Mutating a minibinder against a phage tail terminator protein

The target is a phage tail terminator family protein from Ruminiclostridium cellobioparum.

Target sequence: MITIEDIMDAINISLLSAFPEHSFYIENIPQNFKRPSFYIQLISDTWEDSNRSTTKERSSFQIIYFGTQNAYGITGIAEKSSVYETVKSLFKNGYIPVKNQMIKLSEQGFRAELRENRVNFTVDFEYFNLREENTQNLQKAKEIIINVKED

Starting minibinder: NLLARIAYLERQIARLKRRLKRLAARAEELRASGNDAEVRRQIARVQAEIQNLFRQLNYFKNRYFDMIDRQ

The two are predicted to dock like this:
């Protein structure tokens, strides 16, 4: 059975492998966050019956990259473009490994928006679970502060 | 205050998630008798409301991040 926590962990691991020196924040908005950093949150979670023994589940996550700021408080285009391409490459195959399964991205399930000082990514997944104790566990979302050395 | 609005929405989503958990348990109780159709419809309605609250939450979180970007 695949949980929201399992998918969150897989996203975090994939991003950490590509950006090992960055700080990561999950679910809770940090008051004093570092730059550069990533923030990961669940933005929707639904399920419906597929048959008597399985559910079809859909979840959507936001990944936000907070960029470094120059003397004018601006994140450079080259930095944002580089992060965009790197994160895109992590999802371009249309699936990610979660535990011992490959979880598929929904159709058009990767989207990105470049902002002045951040890059917003949205990643949508769909998958099947054995019918069960459906726990929509937003409140149990892990608070993982993966700190790297302060710049 | 964006953080207060965000916290309020997070609390409302948490309440609906607890209701959804209770409805899911009720649906399982009724599955064997085939009497779970109305509870399944209630589940769908609560999920739709949760999705609406997530959309609002994401809107206010992005407003907050835009504010931080200018600091």
């Amino acid at each position: 059975m695949i949980t929201i926590e399992d998918i969150m962990d897989a996203i975090n691991i994939s991003l950490l492998s590509a950006f090992p020196e960055h700080s990561f924040y999950i679910e809770n908005i940090p008051q004093n966050f570092k730059r550069p950093s990533f923030y990961i949150q669940l933005i929707s979670d639904t399920w419906e019956d597929s048959n008597r023994s399985t559910t079809k589940e859909r979840s959507s996550f936001q990944i936000i990259y907070f960029g470094t700021q120059n003397a004018y408080g601006i994140t450079g285009i080259a930095e944002k473009s580089s992060v965009y391409e790197t994160v895109k490459s992590l999802f371009k195959n249309g699936y990610i490994p979660v535990k011992n399964q490959m979880i598929k991205l929904s159709e058009q399930g990767f989207r990105a928006e470049l902002r002045e000082n951040r890059v917003n990514f949205t990643v949508d997944f769909e998958y099947f679970n054995l019918r069960e104790e459906n726990t929509q566990n937003l409140q149990k979302a892990k608070e993982i502060i993966i700190n790297v050395k302060e710049d | 205050n964006l953080l207060a609005r965000i916290a309020y929405l997070e609390r409302q989503i948490a309440r609906l998630k607890r209701r959804l958990k209770r409805l899911a348990a009720r649906a399982e109780e009724l599955r064997a008798s085939g009497n779970d159709a109305e509870v399944r419809r209630q589940i769908a309605r609560v999920q739709a409301e949760i999705q609406n609250l997530f959309r609002q939450l994401n809107y206010f979180k992005n407003r907050y991040f835009d504010m931080i970007d200018r600091q």

Every structure here, like every gain, loss or tie, is computed rather than measured.

1. Glu38Gly + Gln47Lys changes the binder's second helix. Glu38 has no steady target contact, while Gln47 lies against the target's Trp47 and hydrogen-bonds to its backbone. Predicted affinity decreases, so the starting design remains the running best. The mutant has no reliable pose to explain the loss, though glycine may loosen the helix.

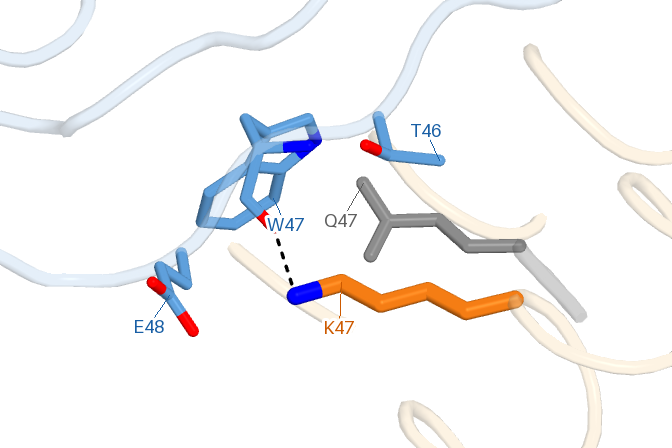
Gln47Lys near target Thr46, Trp47 and Glu48, with the old side chain gray, the new one orange and target residues blue. Throughout, dashed lines are the polar contacts of just the one model drawn; the text goes by what most predictions agree on, which may be fewer bonds.

2. In Glu29Gln + Phe65Ile + Ile68Leu, Glu29 has no lasting partner, Phe65 covers target Ile29, Tyr39, Ile64, Phe66 and Arg118, and Ile68 touches target Phe33. A large predicted gain makes this the running best. Ile65 keeps the same neighbors except Ile29, which Leu68 now reaches along with Gln31 and Phe33. Binder Asn58, Tyr64 and Gln71 gain hydrogen bonds to the target backbone. The reshaped hydrophobic pair may let the helix seat better, although no single mutation can be credited.

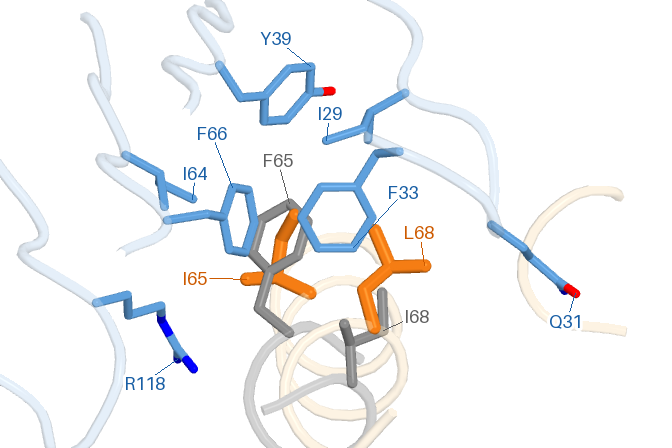
Phe65Ile + Ile68Leu among target Ile29, Gln31, Phe33, Tyr39, Ile64, Phe66 and Arg118.

3. Phe54Lys + Asp69Ala replaces a ring resting on the target's Leu42, Ile43 and Ser44 and a carboxylate salt-bridged to its Arg35 and Arg118. The modelled interaction gets much weaker. The pose shifts, Lys54 only grazes target Asp45, and Ala69 makes backbone hydrogen bonds but cannot pair charges. Lost packing and lost salt bridges could both contribute.

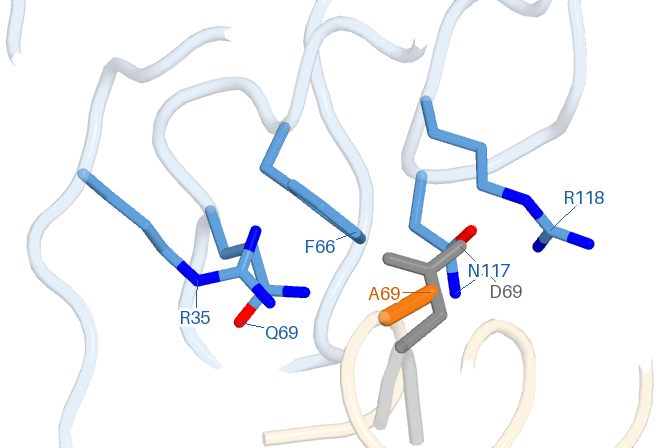
Asp69Ala beside target Arg35, Phe66, Gln69, Asn117 and Arg118.

4. Glu10Ser + Glu28Asp alters the first helix, where Glu10 holds no target contact and Glu28 brushes target Glu133. This mutant outperforms the running best in silico and replaces it. Ser10 remains free, while Asp28 forms a salt bridge with target Arg131. The shorter acid may sit better between that arginine and the like-charged Glu133, but the serine could also matter.

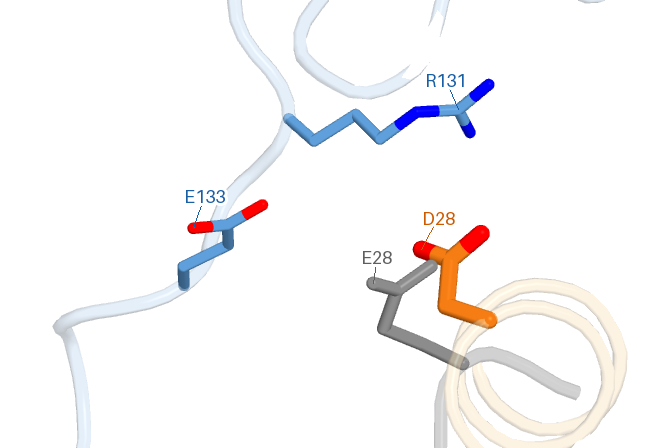
Glu28Asp with target Arg131 and Glu133.

5. Tyr64Phe + Leu68Met + Asp69Glu makes conservative changes near the binder's C-terminus. Tyr64 touches target Ile29 and hydrogen-bonds to its backbone, Leu68 meets target Ile29, Gln31 and Phe33, and Asp69 pairs with target Arg35 and Arg118. The combination is computed to be strongly unfavorable. No dependable pose emerges, suggesting that this region needs particular shapes or the tyrosine hydroxyl, beyond similar chemistry.

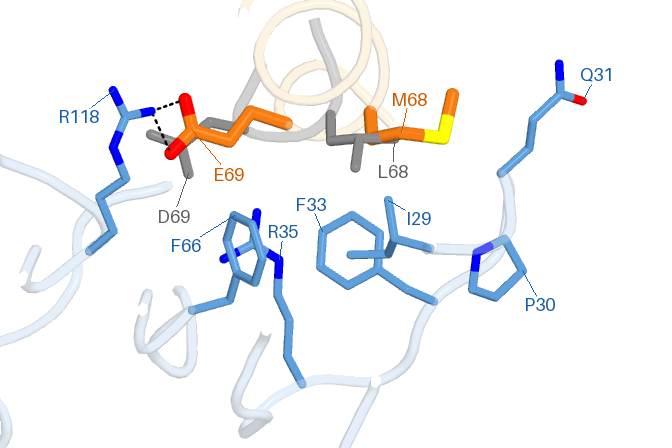
Asp69Glu + Leu68Met near target Ile29, Gln31, Phe33, Arg35 and Arg118.

6. With Tyr64Lys + Ile65Tyr, the residues replaced are the tyrosine on target Ile29 and the isoleucine on target Tyr39, Ile64, Phe66 and Arg118. Predicted affinity decreases sharply. In a shifted pose, Lys64 hardly reaches Ile29, and Tyr65 hydrogen-bonds to target Gln41 but leaves Phe66 and Arg118. The new polar contact apparently cannot repay the lost packing.

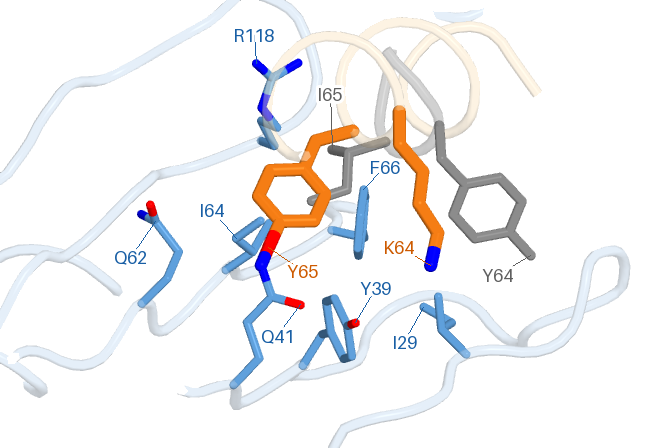
Ile65Tyr + Tyr64Lys among target Ile29, Tyr39, Gln41, Ile64, Phe66 and Arg118.

7. Lys61Ser + Leu68Val shortens two side chains. Lys61 forms a salt bridge with target Glu27 and leans on Gln41, while Leu68 spans the target's Ile29, Gln31 and Phe33. The result is a predicted loss. Ser61 hydrogen-bonds to Gln41 but gives up the salt bridge, and Val68 misses Ile29, so both may lack reach.

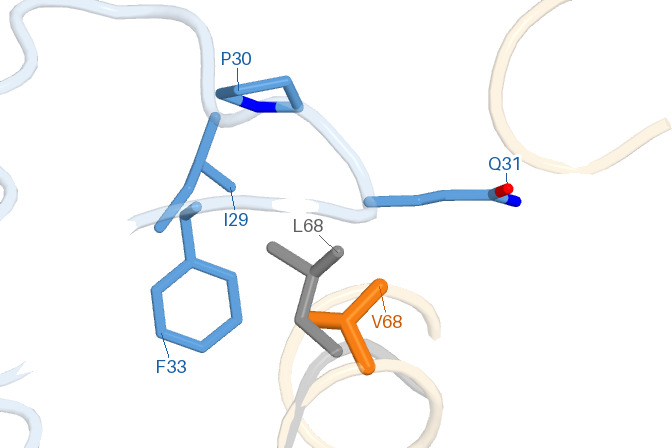
Leu68Val beside target Ile29, Pro30, Gln31 and Phe33.

8. Ile43Val + Lys61Glu + Ile65Leu changes the binder's contacts with target Trp47, with Glu27 and Gln41, and with the Tyr39 patch, respectively. The mutant underperforms badly in silico. Its placement is uncertain, but Glu61 would plausibly repel target Glu27, and leucine's different branching may fit the patch poorly.

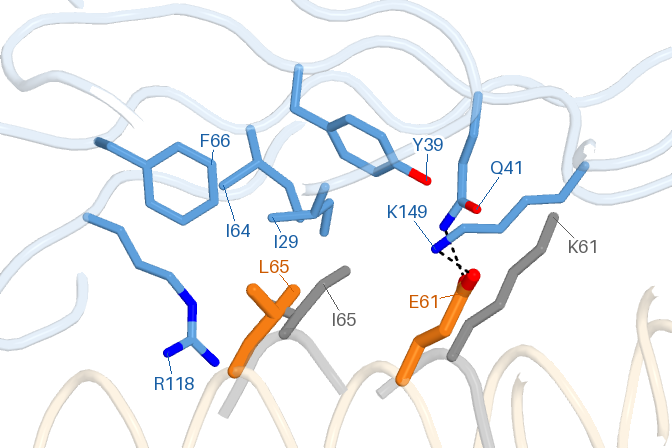
Ile65Leu + Lys61Glu near target Ile29, Tyr39, Gln41, Ile64, Phe66 and Arg118.

9. Leu20Met + Ile43Pro changes a residue on each helix, both lying against target Trp47. The modelled interaction gets weaker. Met20 still touches the tryptophan, but Pro43 does not. Proline also lacks the backbone NH that helical hydrogen bonding needs, making it the likelier cause.

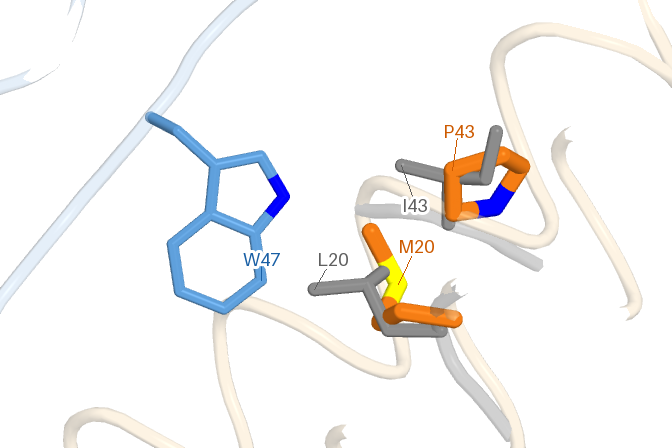
Leu20Met + Ile43Pro around target Trp47.

10. In Asn52Ser + Asn62Gln, Asn52 has no regular partner and Asn62 only skims target Gln62. Predicted affinity is essentially unchanged, and the running best stays. The binder's new Gln62 hydrogen-bonds to the target's Gln62, a bond that may merely replace similar ones with water.

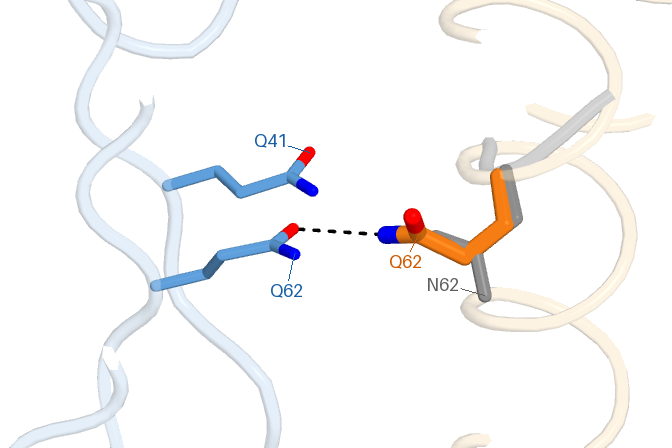
Asn62Gln facing target Gln41 and Gln62.

11. Ile65Glu + Asp69Ala replaces the isoleucine on the target's Tyr39 patch and the aspartate paired with its Arg35 and Arg118. A large predicted loss follows. No trustworthy pose is found, but the pair would put a charge on a mostly hydrophobic surface while removing a well-matched charge nearby.

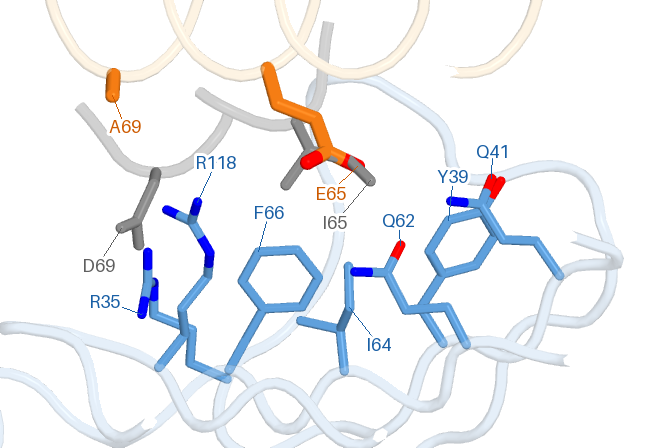
Ile65Glu + Asp69Ala laid onto the earlier design's pose, near target Arg35, Tyr39, Ile64, Phe66 and Arg118.

12. Gln47Lys + Ile50Thr starts from a Gln47 hydrogen-bonded to the backbone of target Trp47 and an Ile50 without steady target contact. Predicted affinity increases, and the mutant becomes the running best. Lys47 keeps the bond and also packs against the tryptophan, perhaps through its long aliphatic stem. Binder Arg40 gains a salt bridge with target Asp49, while Leu20 leaves Trp47. Thr50 makes no contact but could help indirectly. The loss in mutant 1 may therefore reflect Gly38 or the different background.

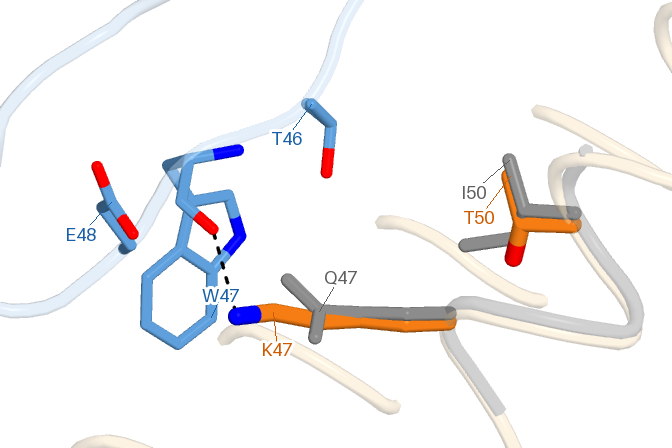
Gln47Lys + Ile50Thr near target Thr46, Trp47 and Glu48.

13. Asn58Asp + Leu68Phe affects Asn58, which touches target Ile43 and hydrogen-bonds to its backbone, and Leu68, on the target's Ile29 to Phe33 loop. The pair is computed to be highly unfavorable. With no credible pose, the reasons are tentative: aspartate lacks asparagine's hydrogen-bond donor, and phenylalanine may crowd the loop.

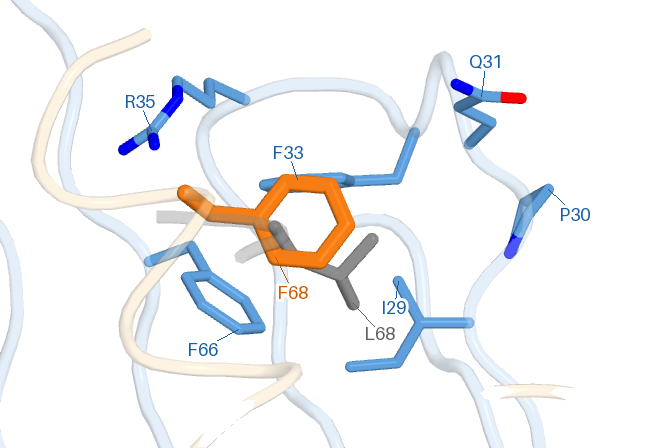
Leu68Phe near target Ile29, Gln31, Phe33, Arg35 and Phe66.

14. Asn58Ile + Ile65Val changes that same asparagine and the isoleucine on the target's Tyr39 patch. In silico, the mutant underperforms by a wide margin. Ile58 still touches target Ile43 but loses the hydrogen bond, and Val65 keeps its neighbors with a smaller side chain. The first helix also loses its salt bridges to target Asp45 and Arg131, so small local changes may unsettle distant contacts.

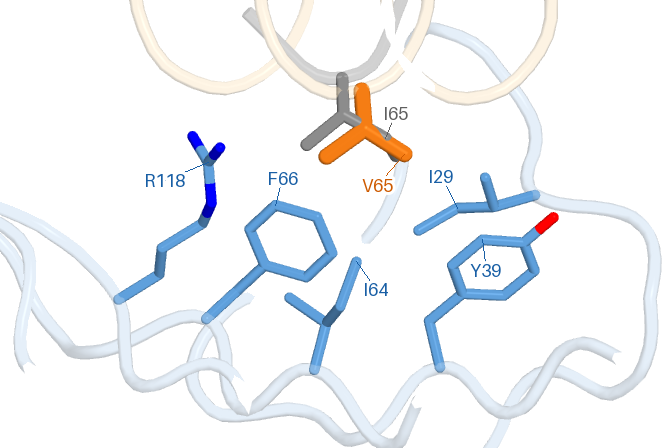
Ile65Val among target Ile29, Tyr39, Ile64, Phe66 and Arg118.

15. In Lys21His + Lys61Leu, Lys21 has no stable partner, and Lys61 now hydrogen-bonds to the backbone of target Leu42. Predicted affinity decreases greatly. His21 stays free, Leu61 rests on target Gln41 without the bond, and binder Gln51 loses its bond to the backbone of target Asp45. This strand seems to favor polar partners over added nonpolar contact.

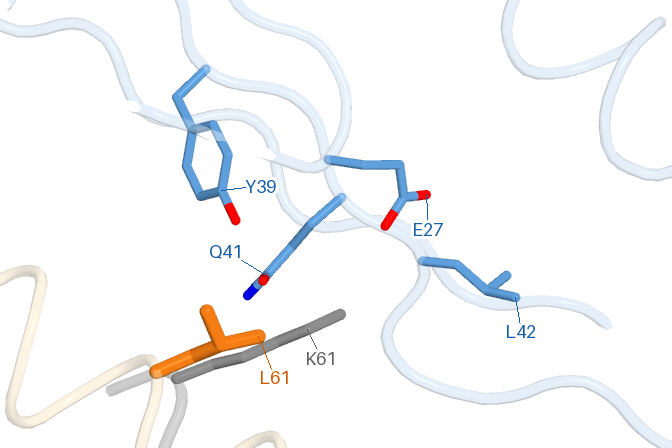
Lys61Leu beside target Glu27, Tyr39, Gln41 and Leu42.

16. Ser10Glu + Lys47Gln + Phe60Tyr restores two starting residues and adds a hydroxyl. Of the old residues, only Lys47 steadily touches the target, at Trp47. The modelled interaction weakens. Glu10 sits near the like-charged target Glu27, Gln47 keeps its backbone bond but not the packing, and Tyr60 makes no contact. Repulsion and lost packing would fit the gains in mutants 4 and 12, though neither effect is isolated.

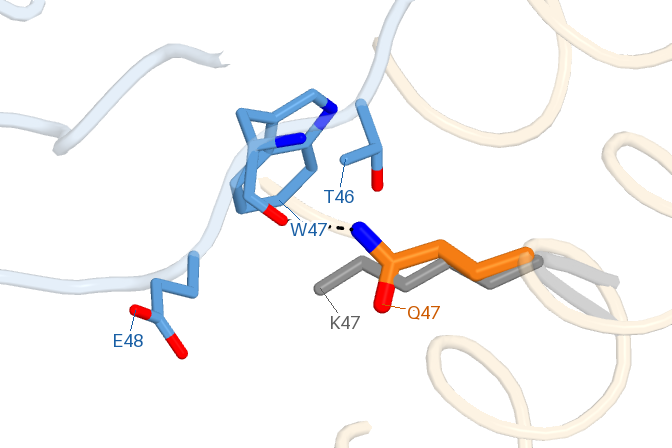
Lys47Gln near target Thr46, Trp47 and Glu48.

17. Asp28Gln + Lys61Tyr + Asp69Gln neutralizes three residues: Asp28 pairs with target Arg131, Lys61 bonds to the backbone of target Leu42, and Asp69 pairs with target Arg35 and Arg118. The predicted loss is large. The binder has no convincing pose, plausibly because charged anchors disappear at both ends of the interface.

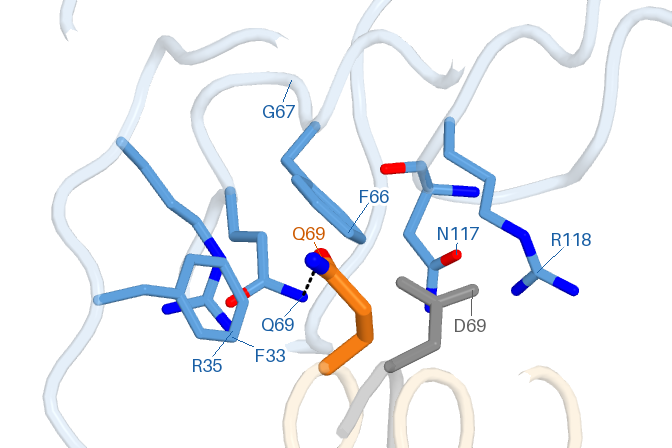
Asp69Gln near target Phe33, Arg35, Phe66, Asn117 and Arg118.

The best design overall is mutant 12, which carries Glu10Ser + Glu28Asp + Glu29Gln + Gln47Lys + Ile50Thr + Phe65Ile + Ile68Leu. It far outperforms the start in silico, and its interface is predicted with confidence.

Final sequence: NLLARIAYLSRQIARLKRRLKRLAARADQLRASGNDAEVRRQIARVKAETQNLFRQLNYFKNRYIDMLDRQ

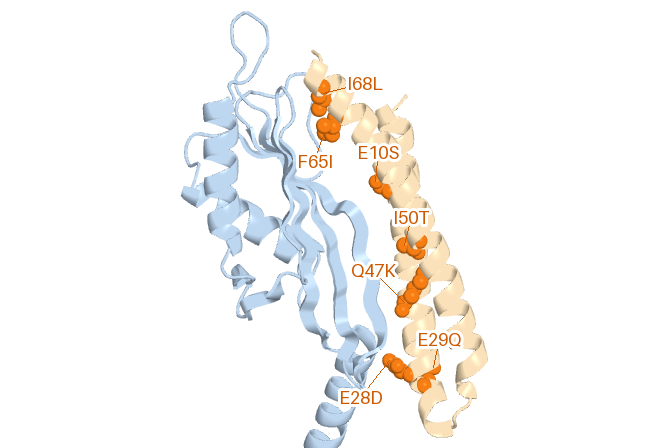
The final complex, with the target pale blue, the binder pale orange and side chains that differ from the start as orange spheres.

The predictions favor a second helix with closely fitted hydrophobic residues: Ile65 on the target's Tyr39, Ile64, Phe66 and Arg118, and Tyr64 and Leu68 on its loop around Ile29 and Gln31. Along the target's strand from Leu42 to Trp47, they favor binder Phe54 and Ile43 for packing, with Lys47, Gln51, Asn58 and Lys61 hydrogen-bonding to the backbone. Complementary charges surround these contacts: binder Asp66 and Asp69 face target Arg118, Asp69 also meets Arg35, Asp28 faces Arg131, and binder Lys17, Arg31 and Arg40 meet target Asp45 or Asp49.

Because mutations are tested in groups, these preferences are inferred. The predictions argue against glycine or proline within the second helix, acids at binder positions 10 and 61 near target Glu27, and removing the hydrogen-bond donors at 58 and 61. They also discourage replacing Tyr64, Ile65, Leu68 or Asp69, where even mutants with conservative substitutions lose predicted affinity.